# Minibinder mutations against an Aspergillus beta/gamma crystallin domain protein

The target is a beta/gamma crystallin 'Greek key' domain-containing protein from Aspergillus.

Target sequence: MRFSLIALAVFAAASAAMKLSDVPGTEANPLELDSNYVVQWTYDENERDKPVWVALSHYDQGGYSECYLLSGQLRAGDGSFRIPTHPVSQPVTQVTGYRFRLHQTNQCVANPGIEDQTNQFRLRPYYPPTN

Starting binder: SNEAVFRKYFGGQAAGLKKLYDQVKARQGVSEEDIEDMAEYYAKRKVREEGLPPETVPTLKEALKAFFRRLQ

In silico complex, binder last:
């Protein structure tokens, strides 16, 4: 029992085994989703082959949330992912409250299992192609 | 006129632009600021895609704004 509690506390403190780099989207210079931004992370070598997915996420305190999977299956050892020019098929128009996440599965659900998430950053409104 | 400009540069995209407008409206509503943002975004994209002079952006933006305003 005692070791489980210690392990839980240690695991929570060490949960940054995969660590996403901060995203520089600011009020003065918001991130452009169609600029081919490179999402970067570090990883523990013991987790090199662990599967991950890159997602863009937004949670609104008013109860509405957005989640978009940006990548297919990656490995922790890939260490980065370049966002394609047209990464989502829907408007992405909330200006604040966005984070990138490393998901443990290929699911975009309200409470996904994640390895890490970034700071909140500002995003310039994105509109998909209209073909 | 705005309609002539829209037909020339965006006529083949009218249905897609309406679908986009309806998606934004359903999710959050469409303010005048949203119309400005959408119009500028697609005007700049069109200029970039077709290699038009950058000075063309305001003309295309006004045509797009007129289109979106008719949907309100």

Every structure and outcome here comes from computation, and none has been measured in an assay.

## Design 1: A14E

With A14E in place, the binder is predicted to bind about as well as the starting design, which remains the baseline. Position 14 sits in binder helix 2, and neither alanine nor glutamate holds a steady contact with the target, which probably explains why the added charge is tolerated. Binder Q13 picks up a hydrogen bond to target T130, with no evident benefit.

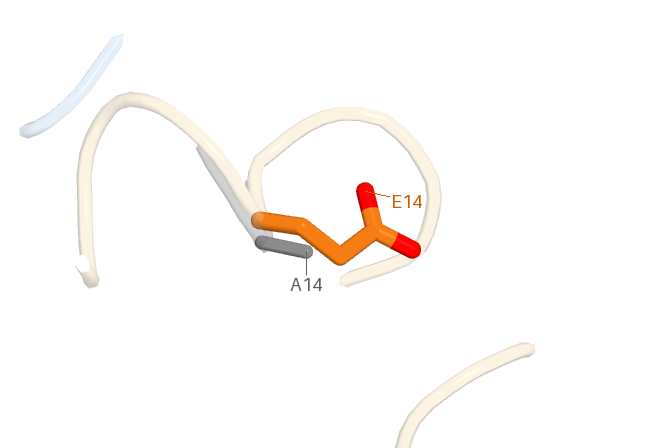
A14E, with the old side chain gray and the new one orange; target residues, blue in close-ups, are too distant to appear here. Here and below, any dashes link polar atoms that lie close in one sampled model; the text counts only contacts that most of the models share.

## Design 2: Q13M

The Q13M mutation lowers predicted affinity and is dropped. Binder Q13 lies in a loop and only grazes target T130 and N131, yet with methionine the binder cannot be placed reliably. A polar side chain may suit these polar neighbours better, though such light contacts explain little.

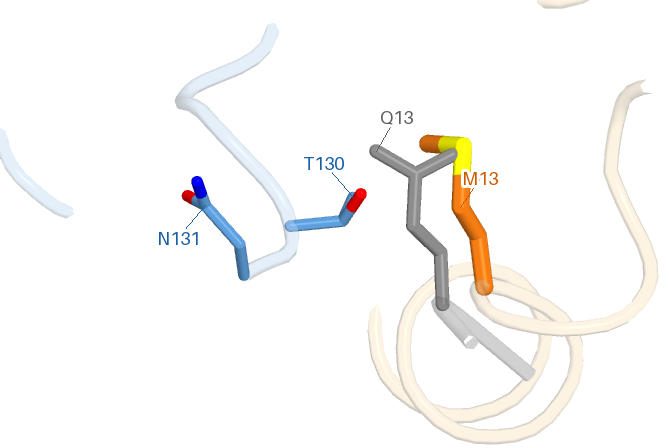
Q13M beside target T130 and N131.

## Design 3: D37V+Y42N+R45K

Carrying D37V+Y42N+R45K, the binder is expected to bind worse than the baseline, which stays. All three positions are in helix 3. D37 only brushes target P125 and Y127, but Y42 lies against target Y127 and T130 and hydrogen-bonds to the P128 backbone. R45 bonds to the backbone of target Y127 and P128.

The variant's binding geometry is uncertain. Asparagine lacks the ring's surface and lysine lacks arginine's spread of hydrogen-bond donors, so either could contribute.

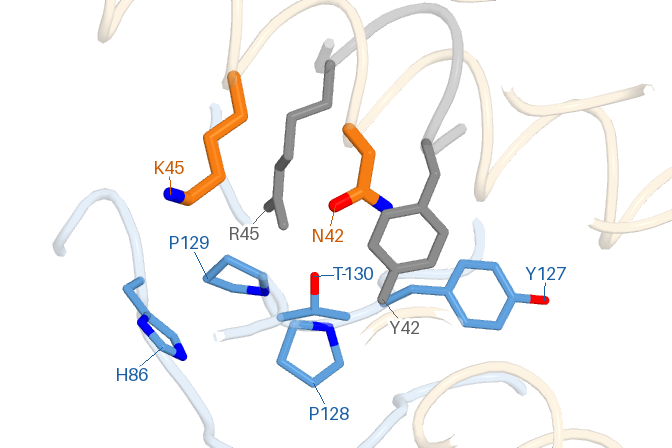
R45K and Y42N with target H86, Y127, P128, P129 and T130.

## Design 4: L20K+R27M+M38F

With L20K+R27M+M38F, modelled binding is weaker, and the set is discarded. In helix 2 of the baseline, L20 rests against target P91 and Y127, while R27 hydrogen-bonds to target Y64 and Q90. M38, in helix 3, also meets target Y127.

No dependable complex emerges. The mutations put a charge on a hydrophobic contact, remove hydrogen-bond donors and replace a flexible chain with a rigid ring, and their effects cannot be separated.

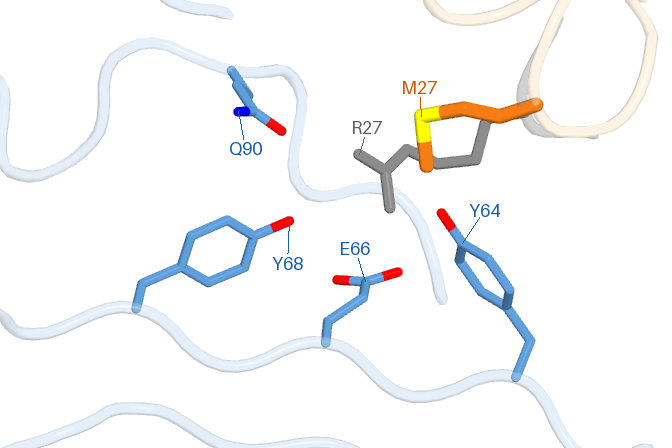
R27M laid onto the baseline's pose, near target Y64, E66, Y68 and Q90.

## Design 5: Y41F

The Y41F mutation greatly boosts predicted affinity and becomes part of the baseline. In helix 3, Y41 lies against target Y126 and Y127 and hydrogen-bonds to target D34 and the Y127 backbone. Phenylalanine gives up those bonds but keeps the aromatic contacts and rests against target D34. Elsewhere, binder D37 now meets target P125, and binder R48 forms a salt bridge with target D34.

A partly buried hydroxyl has to repay the cost of leaving water, and this one may not. Removing it plausibly lets the helix settle better and leaves target D34 more available to the arginine.

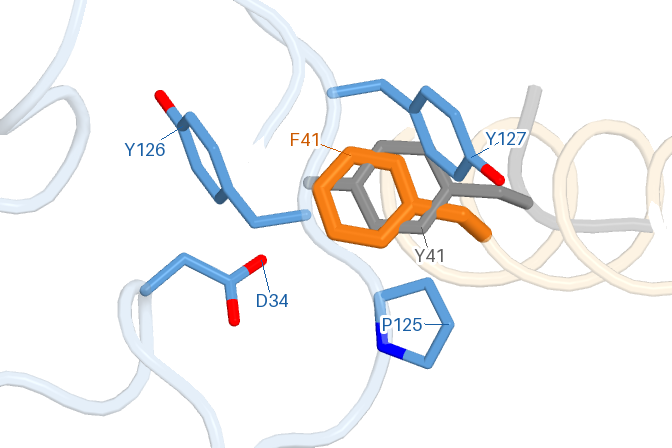
Y41F among target D34, P125, Y126 and Y127.

## Design 6: M38Q

Carrying M38Q, the binder is predicted to bind far worse than the baseline, so methionine stays. M38 sits against target Y127, whereas the glutamine variant has no trustworthy placement. The side chains are similar in length, which points to chemistry: a nonpolar thioether probably suits the tyrosine ring better than an amide that needs hydrogen-bond partners.

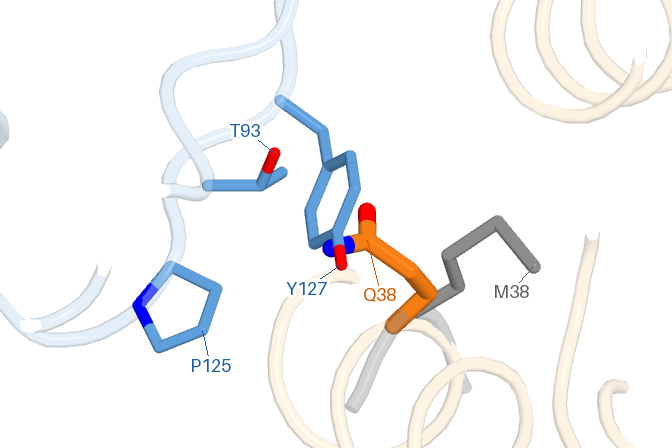
M38Q overlaid on the baseline's pose, with target T93, P125 and Y127.

## Design 7: V24L+F41A+R45E

With V24L+F41A+R45E in place, computed binding is much weaker, and none of the mutations is kept. Leucine at helix 2 position 24 still touches target P91. A41 retains target Y127 but loses D34 and Y126, and E45 cannot donate hydrogen bonds to the target backbone as arginine does.

Binder R27 and Q28 gain hydrogen bonds to target Y68 and Q94, respectively, but binder Q23, D37 and R48 lose their contacts. The losses along helix 3 look like the main cost.

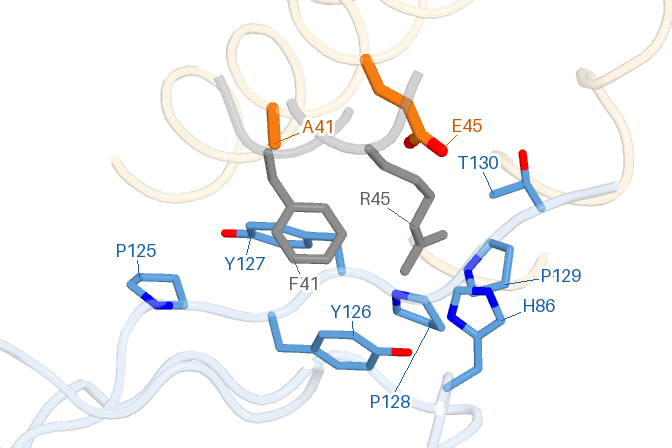
F41A and R45E with target H86 and the stretch from P125 to T130.

## Design 8: F41V

The F41V mutation sharply reduces predicted affinity, so F41 stays. Valine reaches target Y127 but not D34 or Y126. Binder D37 loses target P125 and binder R48 loses its salt bridge, although R27 gains a hydrogen bond to target Y68. Hydrophobicity alone seems insufficient at position 41, where the reach and flat face of a ring probably matter.

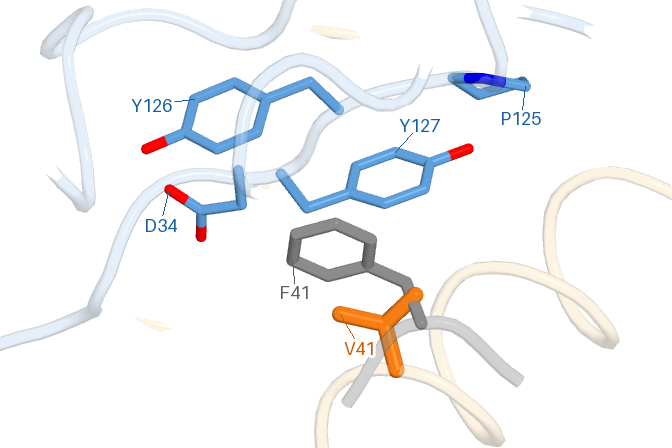
F41V beside target D34, P125, Y126 and Y127.

## Design 9: Q23F+R27V+R45L

Carrying Q23F+R27V+R45L, the binder is expected to bind far worse, leaving the baseline unchanged. In that baseline, Q23 in helix 2 touches target P91, and R27 forms a salt bridge with target E66 while hydrogen-bonding to Y64 and the P91 backbone.

The variant cannot be positioned with confidence. Valine and leucine cannot reproduce the polar bonds of R27 and R45, a likely cost whatever F23 does.

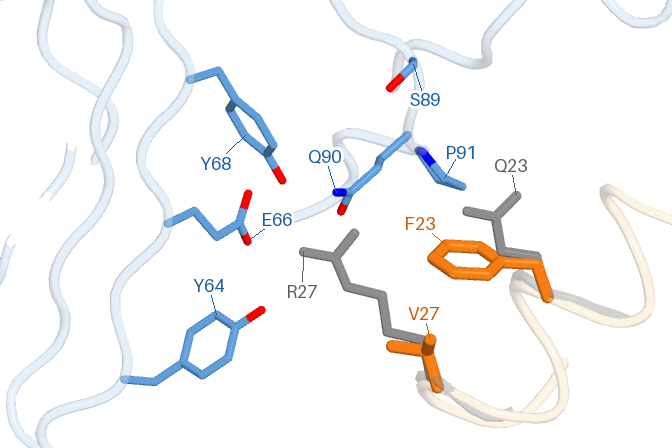
R27V and Q23F laid onto the baseline's pose, near target Y64, E66, Y68 and P91.

## Design 10: L17F+F41Y+Y42A

With L17F+F41Y+Y42A, predicted binding is worse, and the baseline holds. F17, in helix 2, touches target T130 as leucine does. Y41 regains its hydrogen bond to target D34, while A42 loses the tyrosine's hold on target Y127, P128 and T130. Binder D37 also shifts from target P125 to Y127.

Undoing Y41F could account for the decline by itself, so the cost of removing the ring at position 42 is unclear.

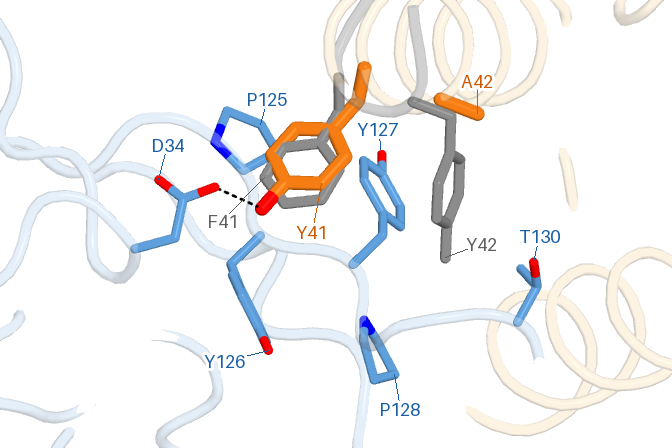
F41Y and Y42A with target D34, Y126, Y127, P128 and T130.

## Design 11: Q23N+D34I+R45W

The Q23N+D34I+R45W mutations severely compromise modelled affinity and are dropped. Q23N shortens a side chain that meets target P91. The binder's own D34, in helix 3, only skims target Y127 before mutation.

There is no reliable complex to inspect. A bulky tryptophan seems unlikely to match the bonds from R45 to the target backbone, but that mutation is not tested alone.

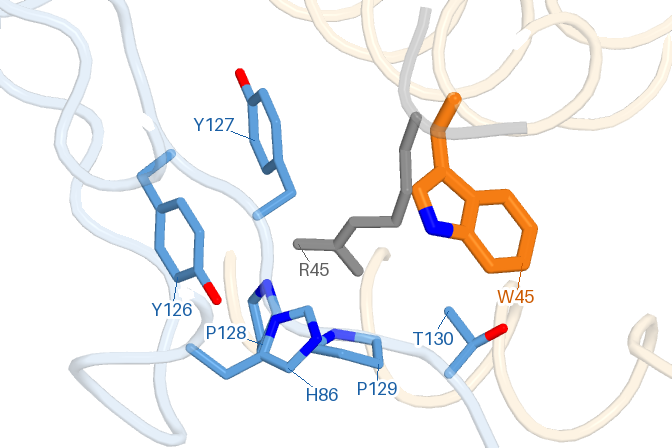
R45W near target H86 and Y126 through T130.

## Design 12: Q23F+R27Y+R45M

Carrying Q23F+R27Y+R45M, the binder is computed to bind far worse than the baseline, which is retained. Its position on the target is again unresolved. Tyrosine cannot form a salt bridge with target E66, and methionine offers length but no donors for the target backbone. As in design 9, losing both arginines is a plausible cause, although the two designs also share Q23F.

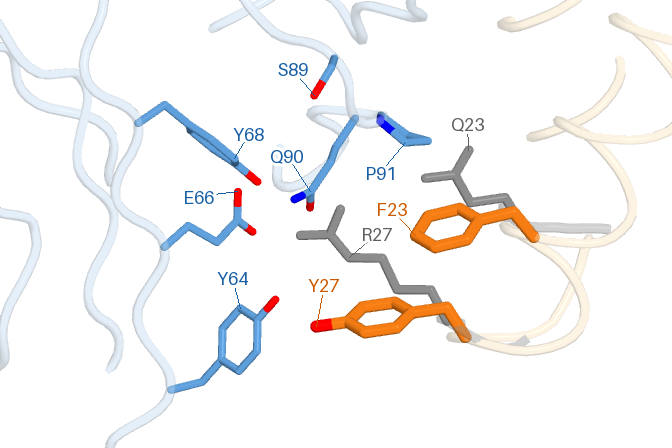
R27Y and Q23F overlaid on the baseline's pose, with target Y64, E66, Y68 and P91.

## Design 13: Q23L+V24F+R27Y

With Q23L+V24F+R27Y in place, predicted binding falls steeply, and the set is rejected. All three original residues contact target P91, and the variant finds no convincing placement. Binder R45 is untouched here, so changes to helix 2 are enough to do harm, perhaps by crowding the proline or removing the charge that faces target E66.

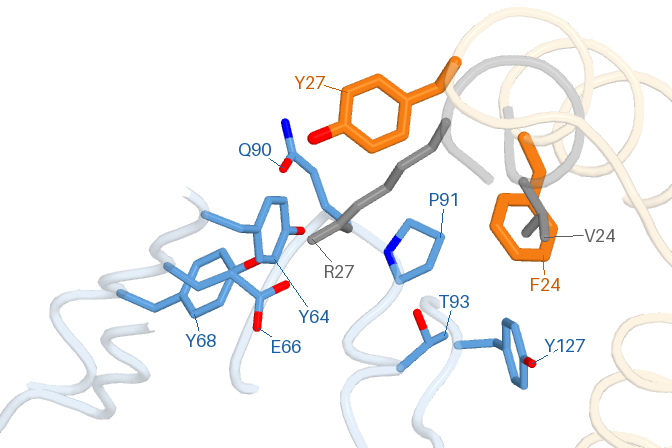
R27Y and V24F with target Y64, E66, P91, T93 and Y127.

## Design 14: Q13E+R27K+D37N

The Q13E+R27K+D37N mutations raise predicted affinity, and all three enter the baseline. E13 keeps the hydrogen bond to target T130 that Q13 makes in the previous baseline. K27 loses the bond to target Y64 but preserves the E66 salt bridge and the P91 backbone bond. N37 still touches target P125 and adds Y127.

A neutral amide at position 37 may sit against these rings more comfortably than a carboxylate, but the gain belongs to the set as a whole.

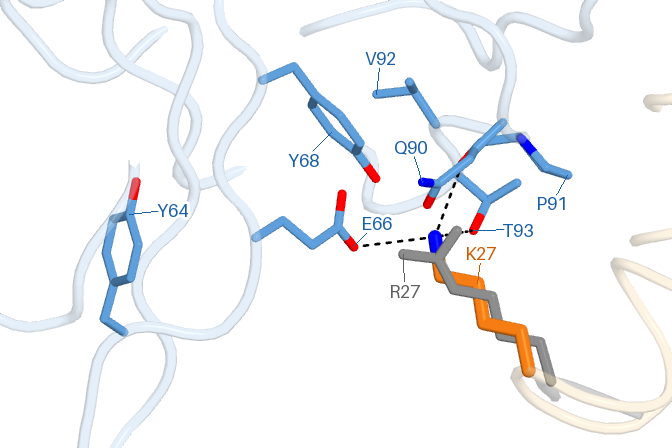
R27K among target Y64, E66, Y68 and Q90 through T93.

## Design 15: K27E

Carrying K27E, the binder is expected to bind worse than the baseline, so lysine stays. Glutamate loses both the salt bridge to target E66 and the bond to the P91 backbone, and finds no lasting replacement. This single mutation supports a preference for a positive hydrogen-bond donor here, since an acid would tend to repel target E66.

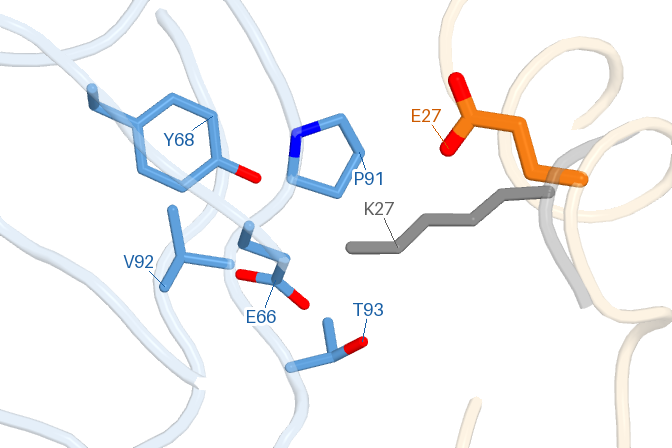
K27E near target E66, Y68, P91, V92 and T93.

## Design 16: L20I+Y42F+E55S

With L20I+Y42F+E55S, the binder is predicted to bind better and becomes the baseline. I20 keeps leucine's contacts with target Y127 and P128 and adds T130. F42 gives up the hydrogen bond to the target P128 backbone but stays against Y127 and T130. Position 55, in helix 4, has no steady target contact before or after.

Binder E13 also settles against target T130, while N37 loses target Y127. A closer fit around that threonine may explain the gain, though no mutation is isolated.

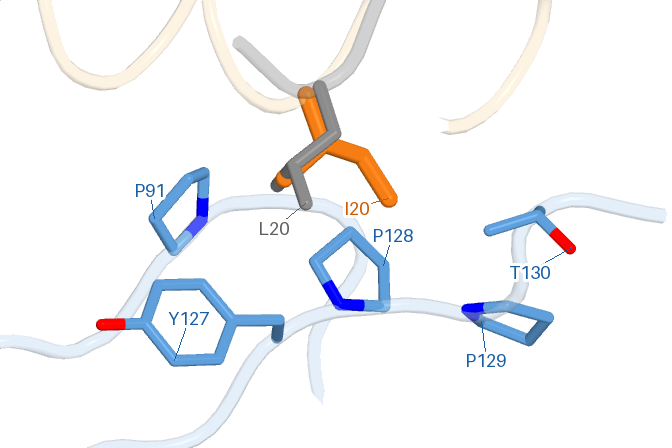
L20I with target P91 and Y127 through T130.

## Design 17: G12S+N37H+F41Y

The G12S+N37H+F41Y mutations weaken computed affinity and are not carried forward. Binder loop position 12 makes no steady contact either way, and H37 touches target P125 as asparagine does. Y41 restores the hydrogen bonds to target D34 and the Y127 backbone. Given design 5, the hydroxyl is the likeliest cause: extra hydrogen bonds need not improve an interface.

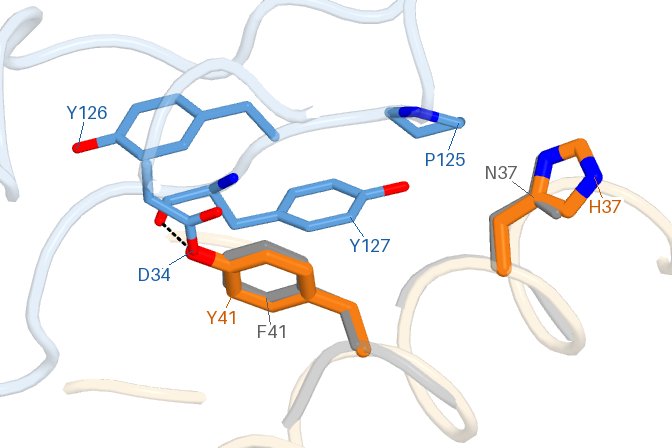
F41Y and N37H beside target D34, P125, Y126 and Y127.

## Design 18: E13K+I20L+K27T

Carrying E13K+I20L+K27T, the binder is predicted to bind far worse than the baseline, which stands. K13 loses the hydrogen bond to target T130 and only brushes T130 and N131. T27, short and neutral, holds neither target E66 nor the P91 backbone. L20 meets the same residues as isoleucine, while binder V24 loses target Y127. The lost bonds at positions 13 and 27 are plausible causes, but their shares are unknown.

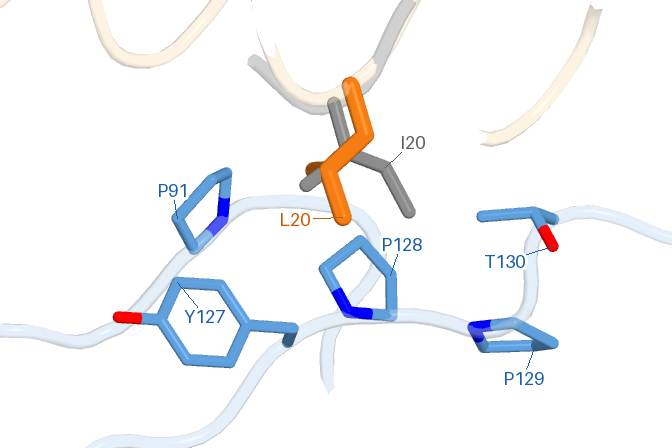
I20L near target P91 and Y127 through T130.

## What this target wants from a binder

The best design overall is design 16, which carries Q13E+L20I+R27K+D37N+Y41F+Y42F+E55S and is predicted to bind far better than the start.

Final sequence: SNEAVFRKYFGGEAAGLKKIYDQVKAKQGVSEEDIENMAEFFAKRKVREEGLPPSTVPTLKEALKAFFRRLQ

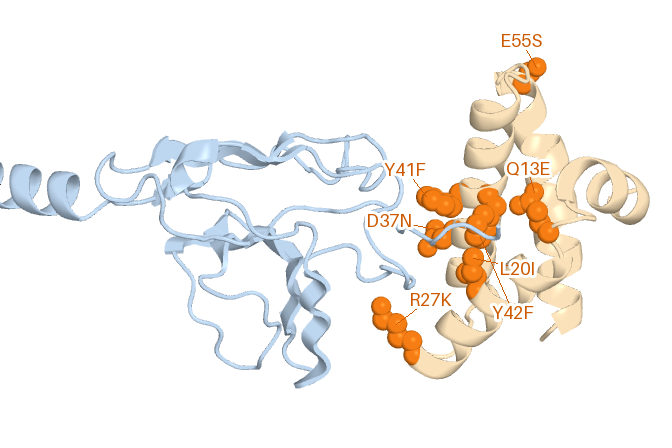
The final complex, with the target pale blue, the binder pale orange and side chains that differ from the start as orange spheres.

The predictions favor a nonpolar surface against the target loop from P125 to T130, centred on Y127. The clearest preferences are phenylalanine over tyrosine or valine at binder position 41, and methionine over glutamine at 38. Binder L17, I20, V24 and F42 complete that surface, although the support for each comes only from contacts and combined mutations.

Around it, the predictions favor well-matched polar groups: a positive residue at binder position 27 for target E66 and the P91 backbone, and glutamate or glutamine at 13 for target T130. The best design also uses R45 for the backbone of target Y127 and P128, and R48 for target D34. Binder Q23, Q28 and N37 meet target P91, T93 and P125, respectively.

The predictions argue against shrinking binder F41 or restoring its hydroxyl, putting a polar amide at 38, an acid at 27 or methionine at 13, and loading positions 23, 24 and 27 with bulky hydrophobic residues. R45 is best left alone too, since every design that replaces it fares worse, though always alongside other mutations.